The binder covered a largely helical surface of ClpX, the ATP-binding subunit of the ATP-dependent Clp protease, from Bacteroidota. On this surface, exposed hydrophobic side chains lay among acidic and basic ones. The binder was a nanobody of 117 residues, numbered sequentially along the chain and not by an antibody convention. None of the designs was made or assayed, and all structures and binding effects were computed.

The target sequence was: MLTYLSPLDRHALRNILTEPKNSIIKQYVKLFAMDGVTLTFAPETLDYIVDKAVEYKLGARGLRSIVESVMIDAMFESPSAQRKEFTVTLDYAKRQLEKSRQQTAHD

The starting binder sequence was: QLQLVESGGGLVQAGGSMRLSCAASGFPSNAMAGWHRQAPGKQRELVAKILYGSIDYDDSVKGRFTISRDNTKNTVYLQMNSLKVEDTAVYYCAAFYLSDDGIAMYWGQGTQVTVSS

This is the structural model for those sequences.
Amino acid sequence: MLTYLSPLDRHALRNILTEPKNSIIKQYVKLFAMDGVTLTFAPETLDYIVDKAVEYKLGARGLRSIVESVMIDAMFESPSAQRKEFTVTLDYAKRQLEKSRQQTAHD
Amino acid sequence: QLQLVESGGGLVQAGGSMRLSCAASGFPSNAMAGWHRQAPGKQRELVAKILYGSIDYDDSVKGRFTISRDNTKNTVYLQMNSLKVEDTAVYYCAAFYLSDDGIAMYWGQGTQVTVSS
Repeated sequence: MLTYLSPLDRHALRNILTEPKNSIIKQYVKLFAMDGVTLTFAPETLDYIVDKAVEYKLGARGLRSIVESVMIDAMFESPSAQRKEFTVTLDYAKRQLEKSRQQTAHD
Repeated sequence: QLQLVESGGGLVQAGGSMRLSCAASGFPSNAMAGWHRQAPGKQRELVAKILYGSIDYDDSVKGRFTISRDNTKNTVYLQMNSLKVEDTAVYYCAAFYLSDDGIAMYWGQGTQVTVSS
């Protein structure tokens, strides 16, 4: 039963987030580029996302879920937002994840 | 591949009501679903979205439209009340979710809603 992560797993999660050609970050960058939007993530935002995956004791699938929670509003807004650049700041990611936690913690 | 089919559109008088349905081949529980609309000569705009218990509306429809979801029927609904001529558009169902194979936003073919004065 896997209910926790080690420091090695944190390093692996950080690499999974950005390094492979099909990494979740690169997939979002590609999707936004199709709408003419240059998407970037502040480095501290990436560290925050990994830290939350570790805190919630989530594996690689959970990491992707956290990124989805951060990005879902921007994804649904992107076709009509008429902007050329969007930077995912630490503050934005915190607001989006807190919004998501409150919504899923309705019980 | 997720397939989305909208229905329920048509002609309605201003002040009236209409319910749109979006039937899916399958809705993963982690999928965000929503409705966009596109009026003639305009860009597509987000109307409403739902993920788990979280619902968001565009300000122009807040209080008049209600999105809901029935996972047992793989269907998302948009109840539209107090319709205005400005609500005239093609309404598209959309869904987004992550899988191990990648991410994409899925779209239905659209259903026309025409609000007459």

In the starting model, the binder's Met32, His36, Leu46, Lys49, Phe96 and Met105 surrounded target Phe76. From the third complementarity-determining region (CDR3), Ile103 lay against target Gln27, Tyr28 and Leu31. In CDR2, Lys49 and Asp56 formed salt bridges with target Asp73 and Lys99, respectively. Each variant was built on and compared with the baseline, the best design up to that point. All swaps refer to binder residues.

The swap Ala33Met, in CDR1, made predicted binding weaker. Alanine had only grazed target Phe76, and the variant could not be placed reliably on the target, so its contacts offered no explanation. The starting design remained the baseline.

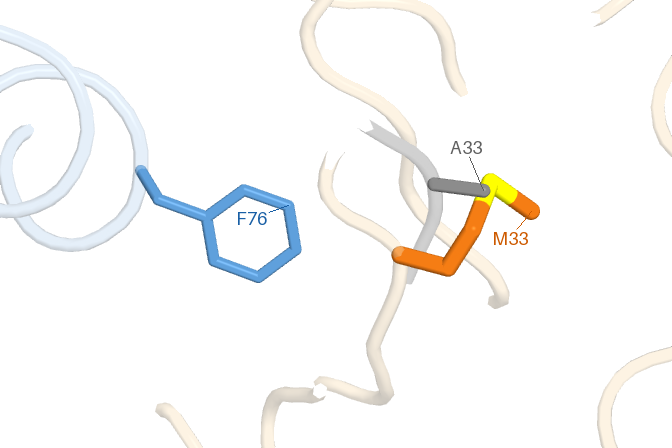
Ala33Met beside target Phe76, with the old side chain in gray, the new one in orange and the target in blue, as in all close-ups. These views use one predicted model apiece and draw its polar contacts as dashes; only those that persist from model to model count as bonds in the text.

With Gly34Ile, at the next CDR1 position, predicted binding was far weaker. Glycine had also made only marginal contact with target Phe76, and again no dependable complex emerged. A branched side chain may have found no room where there had been only a hydrogen atom.

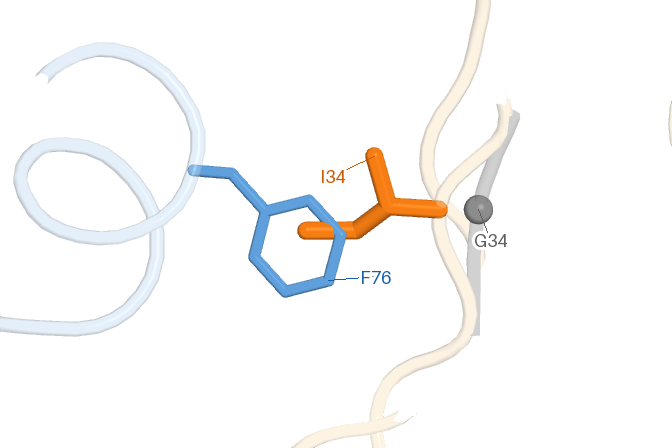
Gly34Ile near target Phe76, with the variant superimposed on the baseline pose.

Two CDR3 swaps, Phe96Ile and Ile103Glu, together gave much weaker predicted binding. Phe96 had touched target Tyr28, Glu68, Ile72, Met75 and Phe76, while Ile103 had covered the adjoining patch and hydrogen-bonded to target Gln27 through its backbone. The variant's placement was uncertain. Losing an aromatic ring and putting a charge against nonpolar surface were both plausible costs, but they could not be separated.

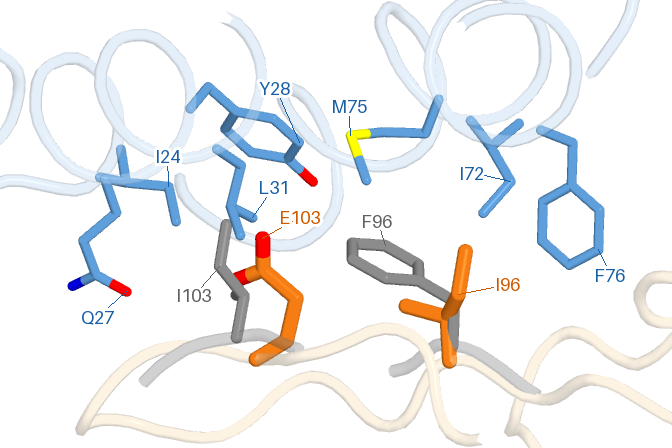
Phe96Ile and Ile103Glu overlaid on the baseline pose, among target residues including Tyr28, Leu31, Ile72, Met75 and Phe76.

Leu98Arg, also in CDR3, made predicted binding stronger. Leucine had rested against target Ile24, Arg64 and Glu68. Arginine kept contact with the latter two and formed a salt bridge with Glu68. That pairing apparently outweighed both the nearby positive charge of target Arg64 and the loss of the backbone hydrogen bond from binder Ile103 to target Gln27. This variant became the baseline.

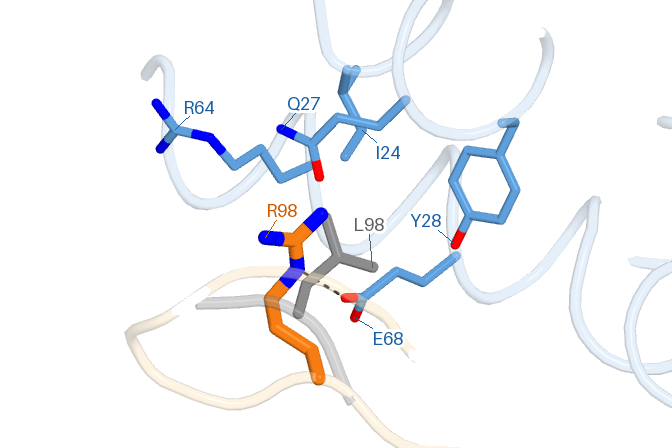
Leu98Arg with target Ile24, Gln27, Tyr28, Arg64 and Glu68.

Predicted binding was weaker after Arg98Asn. Asparagine hydrogen-bonded to target Arg64 and Glu68, and the backbones of binder Ser99 and Ile103 gained bonds to target Arg64 and Gln27. The salt bridge disappeared, however, as did contacts elsewhere, including that of binder Ala94 with target Phe76. Neutral hydrogen bonds seemed a poor substitute for a complementary charge, and Arg98 was retained.

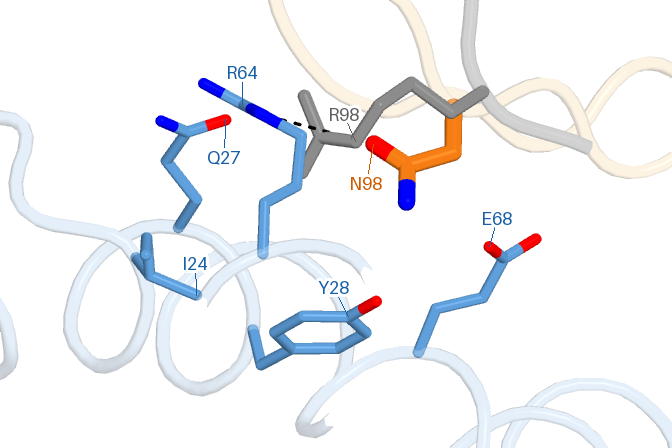
Arg98Asn with target Ile24, Gln27, Tyr28, Arg64 and Glu68.

At the base of CDR3, Ala94Tyr left predicted binding far weaker. The alanine methyl group had sat against target Phe76, whereas the tyrosine variant yielded no trustworthy pose. A broad, rigid ring probably competed for the space that the target's own ring occupied.

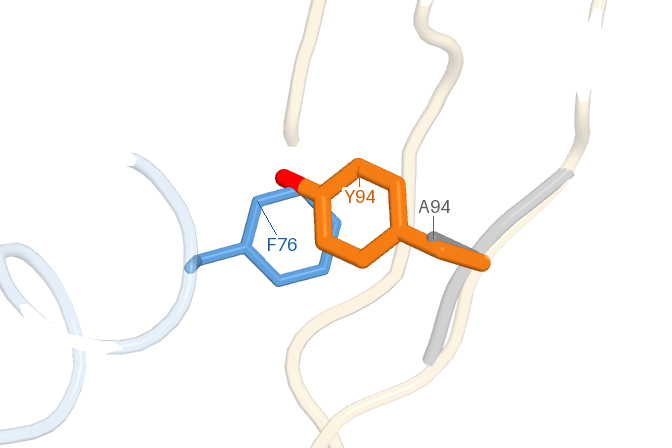
Ala94Tyr and target Phe76, with the variant placed on the baseline pose.

The CDR2 variant Tyr52Ser had weaker predicted binding. Tyrosine had only brushed target Gln103, and serine made no consistent contact. So small a local difference hardly explained the result, although binder Gln43 also lost its hydrogen bond to target Gln82, and binder Lys49 its contact with target Glu77.

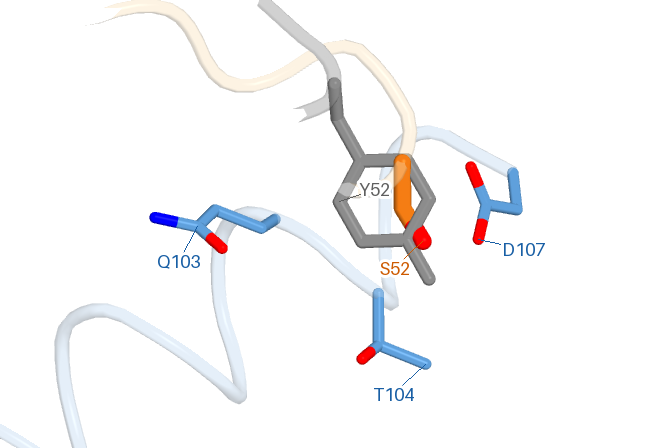
Tyr52Ser near target Gln103, Thr104 and Asp107.

Ser54His, in the same loop, likewise made predicted binding weaker. Serine had both touched and hydrogen-bonded to target Gln103, while histidine kept the contact without the bond. The small hydroxyl was presumably better placed than the imidazole ring to meet the glutamine.

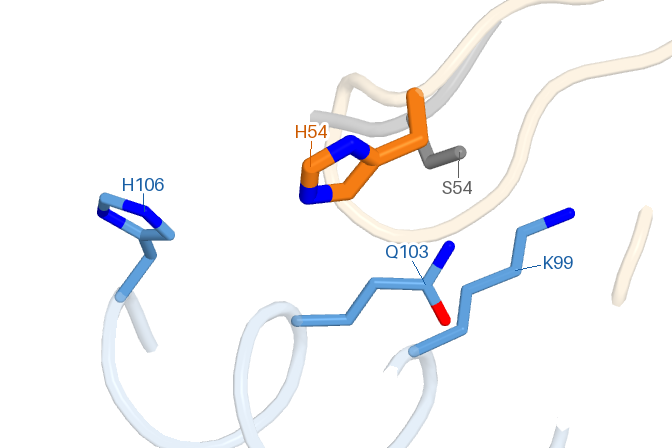
Ser54His with target Lys99, Gln103 and His106.

Pairing Ala33Val in CDR1 with Leu51Ile in CDR2 left predicted binding about the same. Valine, like alanine, scarcely reached target Phe76, and isoleucine added Phe76 to leucine's contact with target Ile72. Binder Tyr52 gained a hydrogen bond to target Glu68, but framework bonds to target Ser80 and Gln82 were lost. The changes may have offset one another, and neither swap was kept.

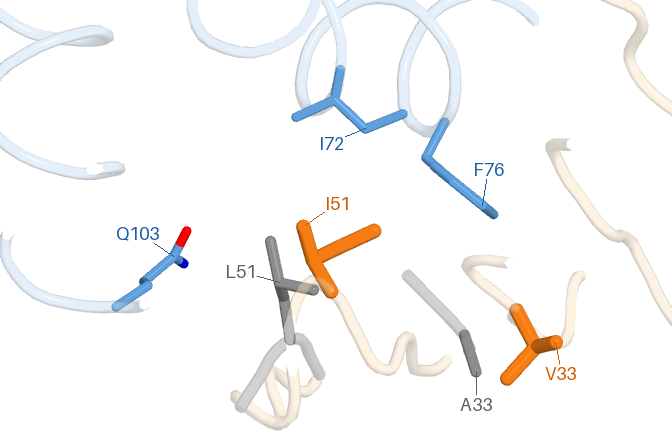
Ala33Val and Leu51Ile with target Ile72, Phe76 and Gln103.

When Ala33Met was combined with Ala94Lys, predicted binding was stronger. Met33 remained at the margin of target Phe76. Lys94 preserved alanine's contact with that ring and also hydrogen-bonded to the backbone of target Met75 and Ser78. Unlike tyrosine, a slender, flexible lysine could plausibly pass the ring and reach carbonyl oxygens near the end of the helix. Elsewhere, the backbone of binder Asp101 gained a bond to target Asn22, while framework bonds to target Ser80 were lost. Since Ala33Met alone had been unfavorable in the starting design, the lysine or the combination was the likelier cause. Both swaps joined Arg98 in the baseline.

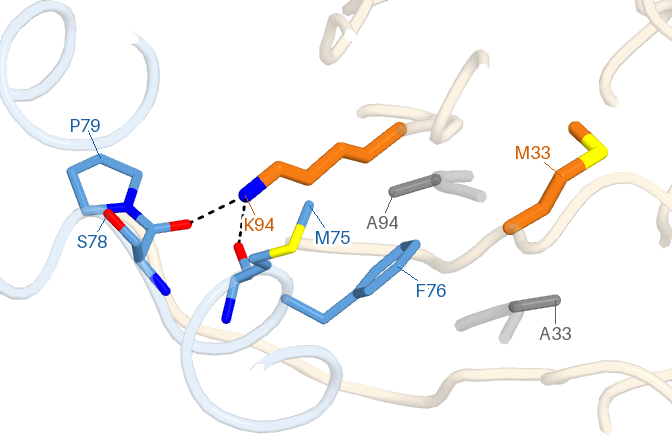
Ala33Met and Ala94Lys with target Met75, Phe76, Ser78 and Pro79.

Lys94Gln and Asp101Ser, both in CDR3, produced weaker predicted binding. Glutamine still lay against target Phe76 but made neither of lysine's bonds to the target backbone, and Ser101 only skimmed target Asn22. Binder Met105 also moved from target Met75 and Phe76 to Pro79. The missing hydrogen bonds were a reasonable explanation, though neither swap could be blamed alone.

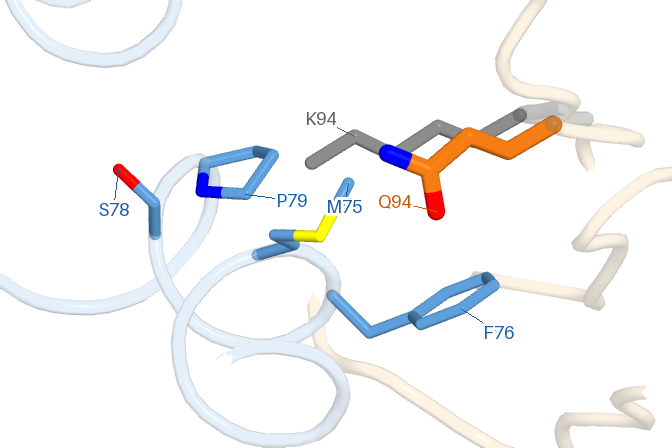
Lys94Gln with target Met75, Phe76, Ser78 and Pro79.

Predicted binding was far weaker for Met33Trp with Arg98Lys. Methionine had hardly touched target Phe76, and arginine had paired with target Glu68, but the new contacts could not be modelled reliably. Because lysine preserved the charge, crowding by tryptophan was a natural suspect, although lysine's shorter reach may also have mattered.

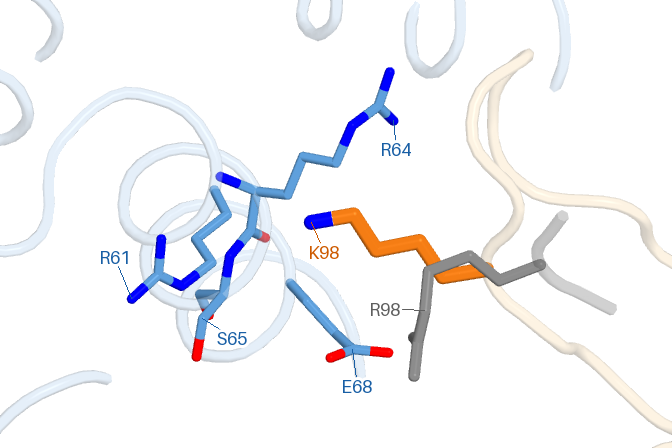
Arg98Lys superimposed on the baseline pose, with target Arg61, Arg64, Ser65 and Glu68.

Leu51Ile in CDR2 and Met105Leu in CDR3 made no appreciable difference to predicted binding. Isoleucine touched target Ile72 and Phe76, as leucine had in the baseline. Position 105 exchanged target Met75 and Phe76 for Leu31, while binder His36 gained contact with Phe76. These positions appeared to tolerate hydrophobic residues of similar size, and the baseline was left as it was.

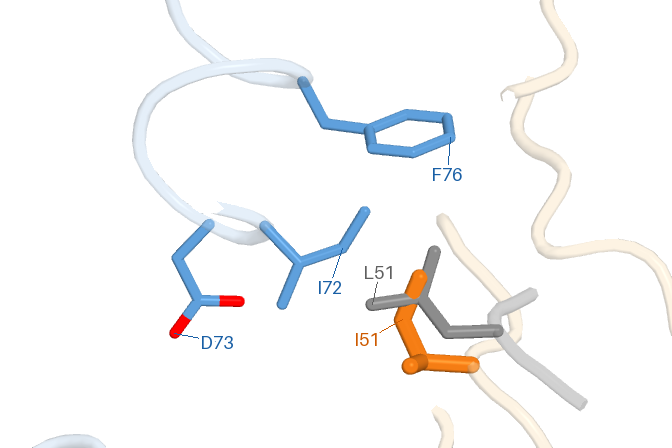
Leu51Ile with target Ile72, Asp73 and Phe76.

Met32Pro, in CDR1, gave stronger predicted binding. Proline retained methionine's contacts with target Ile72 and Phe76 and gave up the one with Glu68. Binder Lys49 moved off target Phe76 and away from the like charge of target Lys99, gaining a salt bridge with target Glu77. The benefit may have come from this better arrangement of charges or from a stiffer loop, since proline restricts the backbone. Pro32 was carried forward.

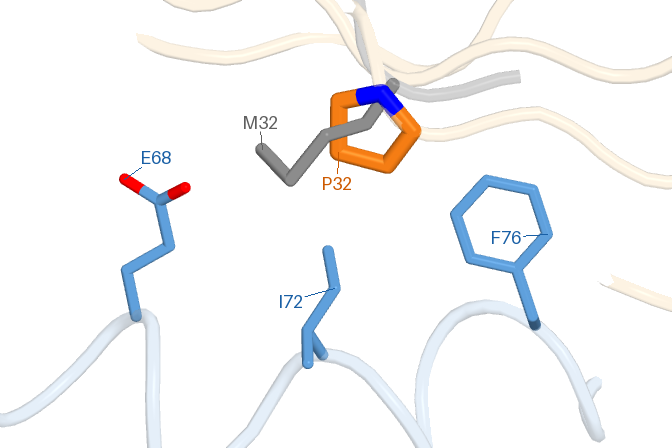
Met32Pro with target Glu68, Ile72 and Phe76.

With Lys94Ala and Ile103Val together, predicted binding was essentially unchanged. Valine covered target Gln27, Tyr28 and Leu31, just as isoleucine had. Alanine lost the bonds to the target backbone and most of the contact with target Phe76, but the backbones of binder Arg44 and Leu46 gained bonds to target Ser80, perhaps in compensation. Lysine thus seemed dispensable in this setting, although neither swap was adopted.

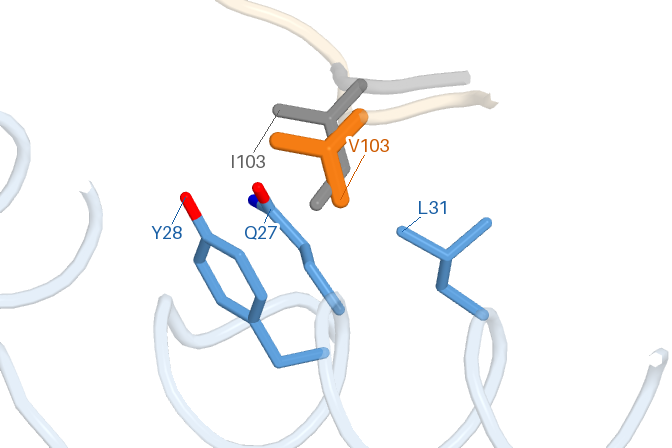
Ile103Val with target Gln27, Tyr28 and Leu31.

The variant carrying Met33Phe and Lys94Ile showed much weaker predicted binding. Phenylalanine, like methionine, made little contact with target Phe76, and isoleucine touched that ring but could not bond to the target backbone. The binder shifted, and its Lys49 lost the salt bridge to target Glu77. As the alanine variant had tolerated losing the same hydrogen bonds, awkward bulk at one or both positions was the more likely cause.

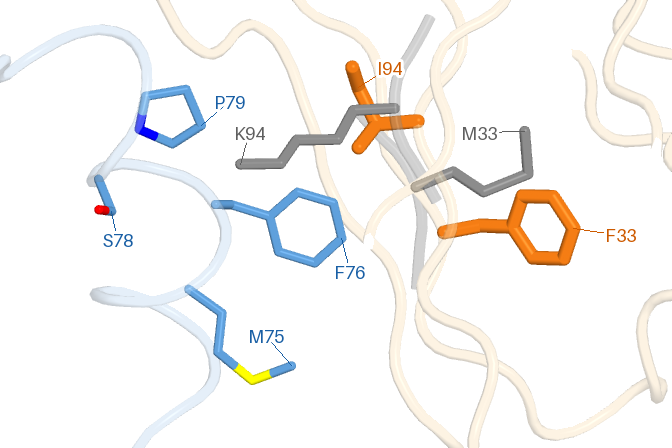
Met33Phe and Lys94Ile with target Met75, Phe76, Ser78 and Pro79.

Ile103Trp made predicted binding far weaker. Tryptophan left target Gln27, hydrogen-bonded to Tyr28 and spread beyond Leu31 onto Glu68, Ile72 and Met75. At the same time, binder Phe96 lost target Glu68 and Ile72, and binder Met105 lost target Met75. The indole appeared to win its extra contacts by displacing neighbors that had already covered that surface.

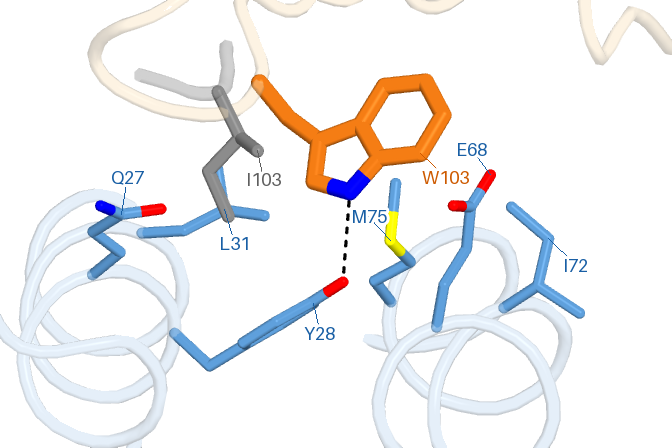
Ile103Trp with target Gln27, Tyr28, Leu31, Glu68, Ile72 and Met75.

Predicted binding stayed roughly level with Tyr52Leu and Lys94Arg. In this baseline Tyr52 had hydrogen-bonded to target Glu68, whereas leucine merely grazed target Gln103. Arginine kept the bond to the backbone of target Met75, lost the one to Ser78 and formed a salt bridge with target Asp35. The new charge pair may have balanced the losses, and the swaps were not retained.

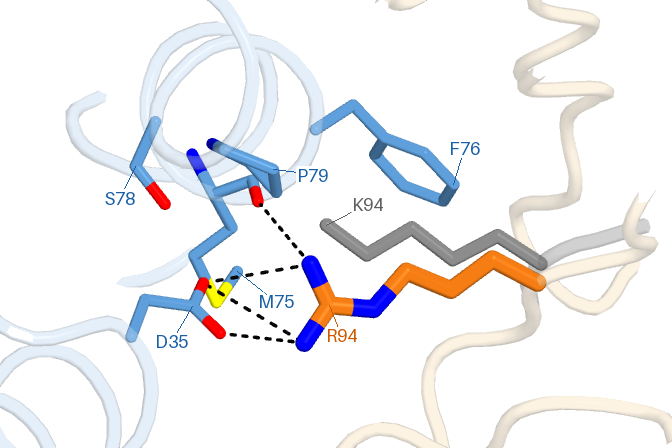
Lys94Arg with target Asp35, Met75, Phe76, Ser78 and Pro79.

In CDR2, Lys49Tyr led to far weaker predicted binding. Lysine had formed salt bridges with target Asp73 and Glu77. Tyrosine instead lay against target Ile72, Asp73 and Phe76 and hydrogen-bonded to Asp73 and Lys99. The pose moved, drawing binder Leu51 off target Asp73 and Phe76 and breaking the bond from binder Lys94 to target Ser78. A neutral ring apparently could not replace a positive charge beside this acidic pair.

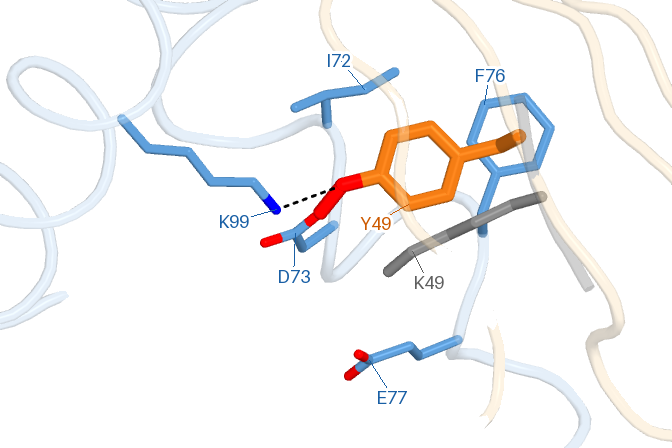
Lys49Tyr with target Ile72, Asp73, Phe76, Glu77 and Lys99.

The best design overall carried Met32Pro, Ala33Met, Ala94Lys and Leu98Arg. Its predicted binding was far stronger than that of the starting design, and its interface was modelled with confidence.

Its sequence was: QLQLVESGGGLVQAGGSMRLSCAASGFPSNAPMGWHRQAPGKQRELVAKILYGSIDYDDSVKGRFTISRDNTKNTVYLQMNSLKVEDTAVYYCKAFYRSDDGIAMYWGQGTQVTVSS

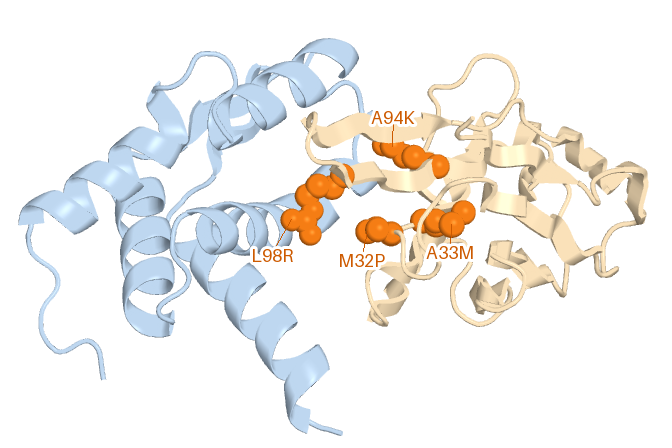
The whole final complex, with the target in pale blue, the binder in pale orange and the side chains that differ from the start as orange spheres.

Taken together, the predictions favored a close hydrophobic fit around target Ile72, Met75 and Phe76, supplied by binder Pro32, Leu46, Leu51, Phe96 and Met105. They also favored a modest aliphatic residue, isoleucine or valine, at binder position 103 against target Tyr28 and Leu31. Around this core they preferred complementary charges, with binder Lys49 facing target Asp73 and Glu77 and binder Arg98 facing target Glu68. The hydroxyl-bearing Tyr52 and Ser54 of the binder added hydrogen bonds to target Glu68 and Gln103. Binder position 94 accommodated either a long, flexible cation or a small alanine, depending on the accompanying swaps.

The predictions argued against replacing the binder's Lys49 or Arg98 with the neutral residues tried, and against bulk near the core: isoleucine at 34, tyrosine at 94 and tryptophan at 103. Aromatic residues at 33, isoleucine at 94 or 96, and glutamate at 103 were also suspect, though seen only in paired swaps. Additional contacts were not favored when they displaced a well-seated neighbor or removed the charge facing the target's acidic side chains.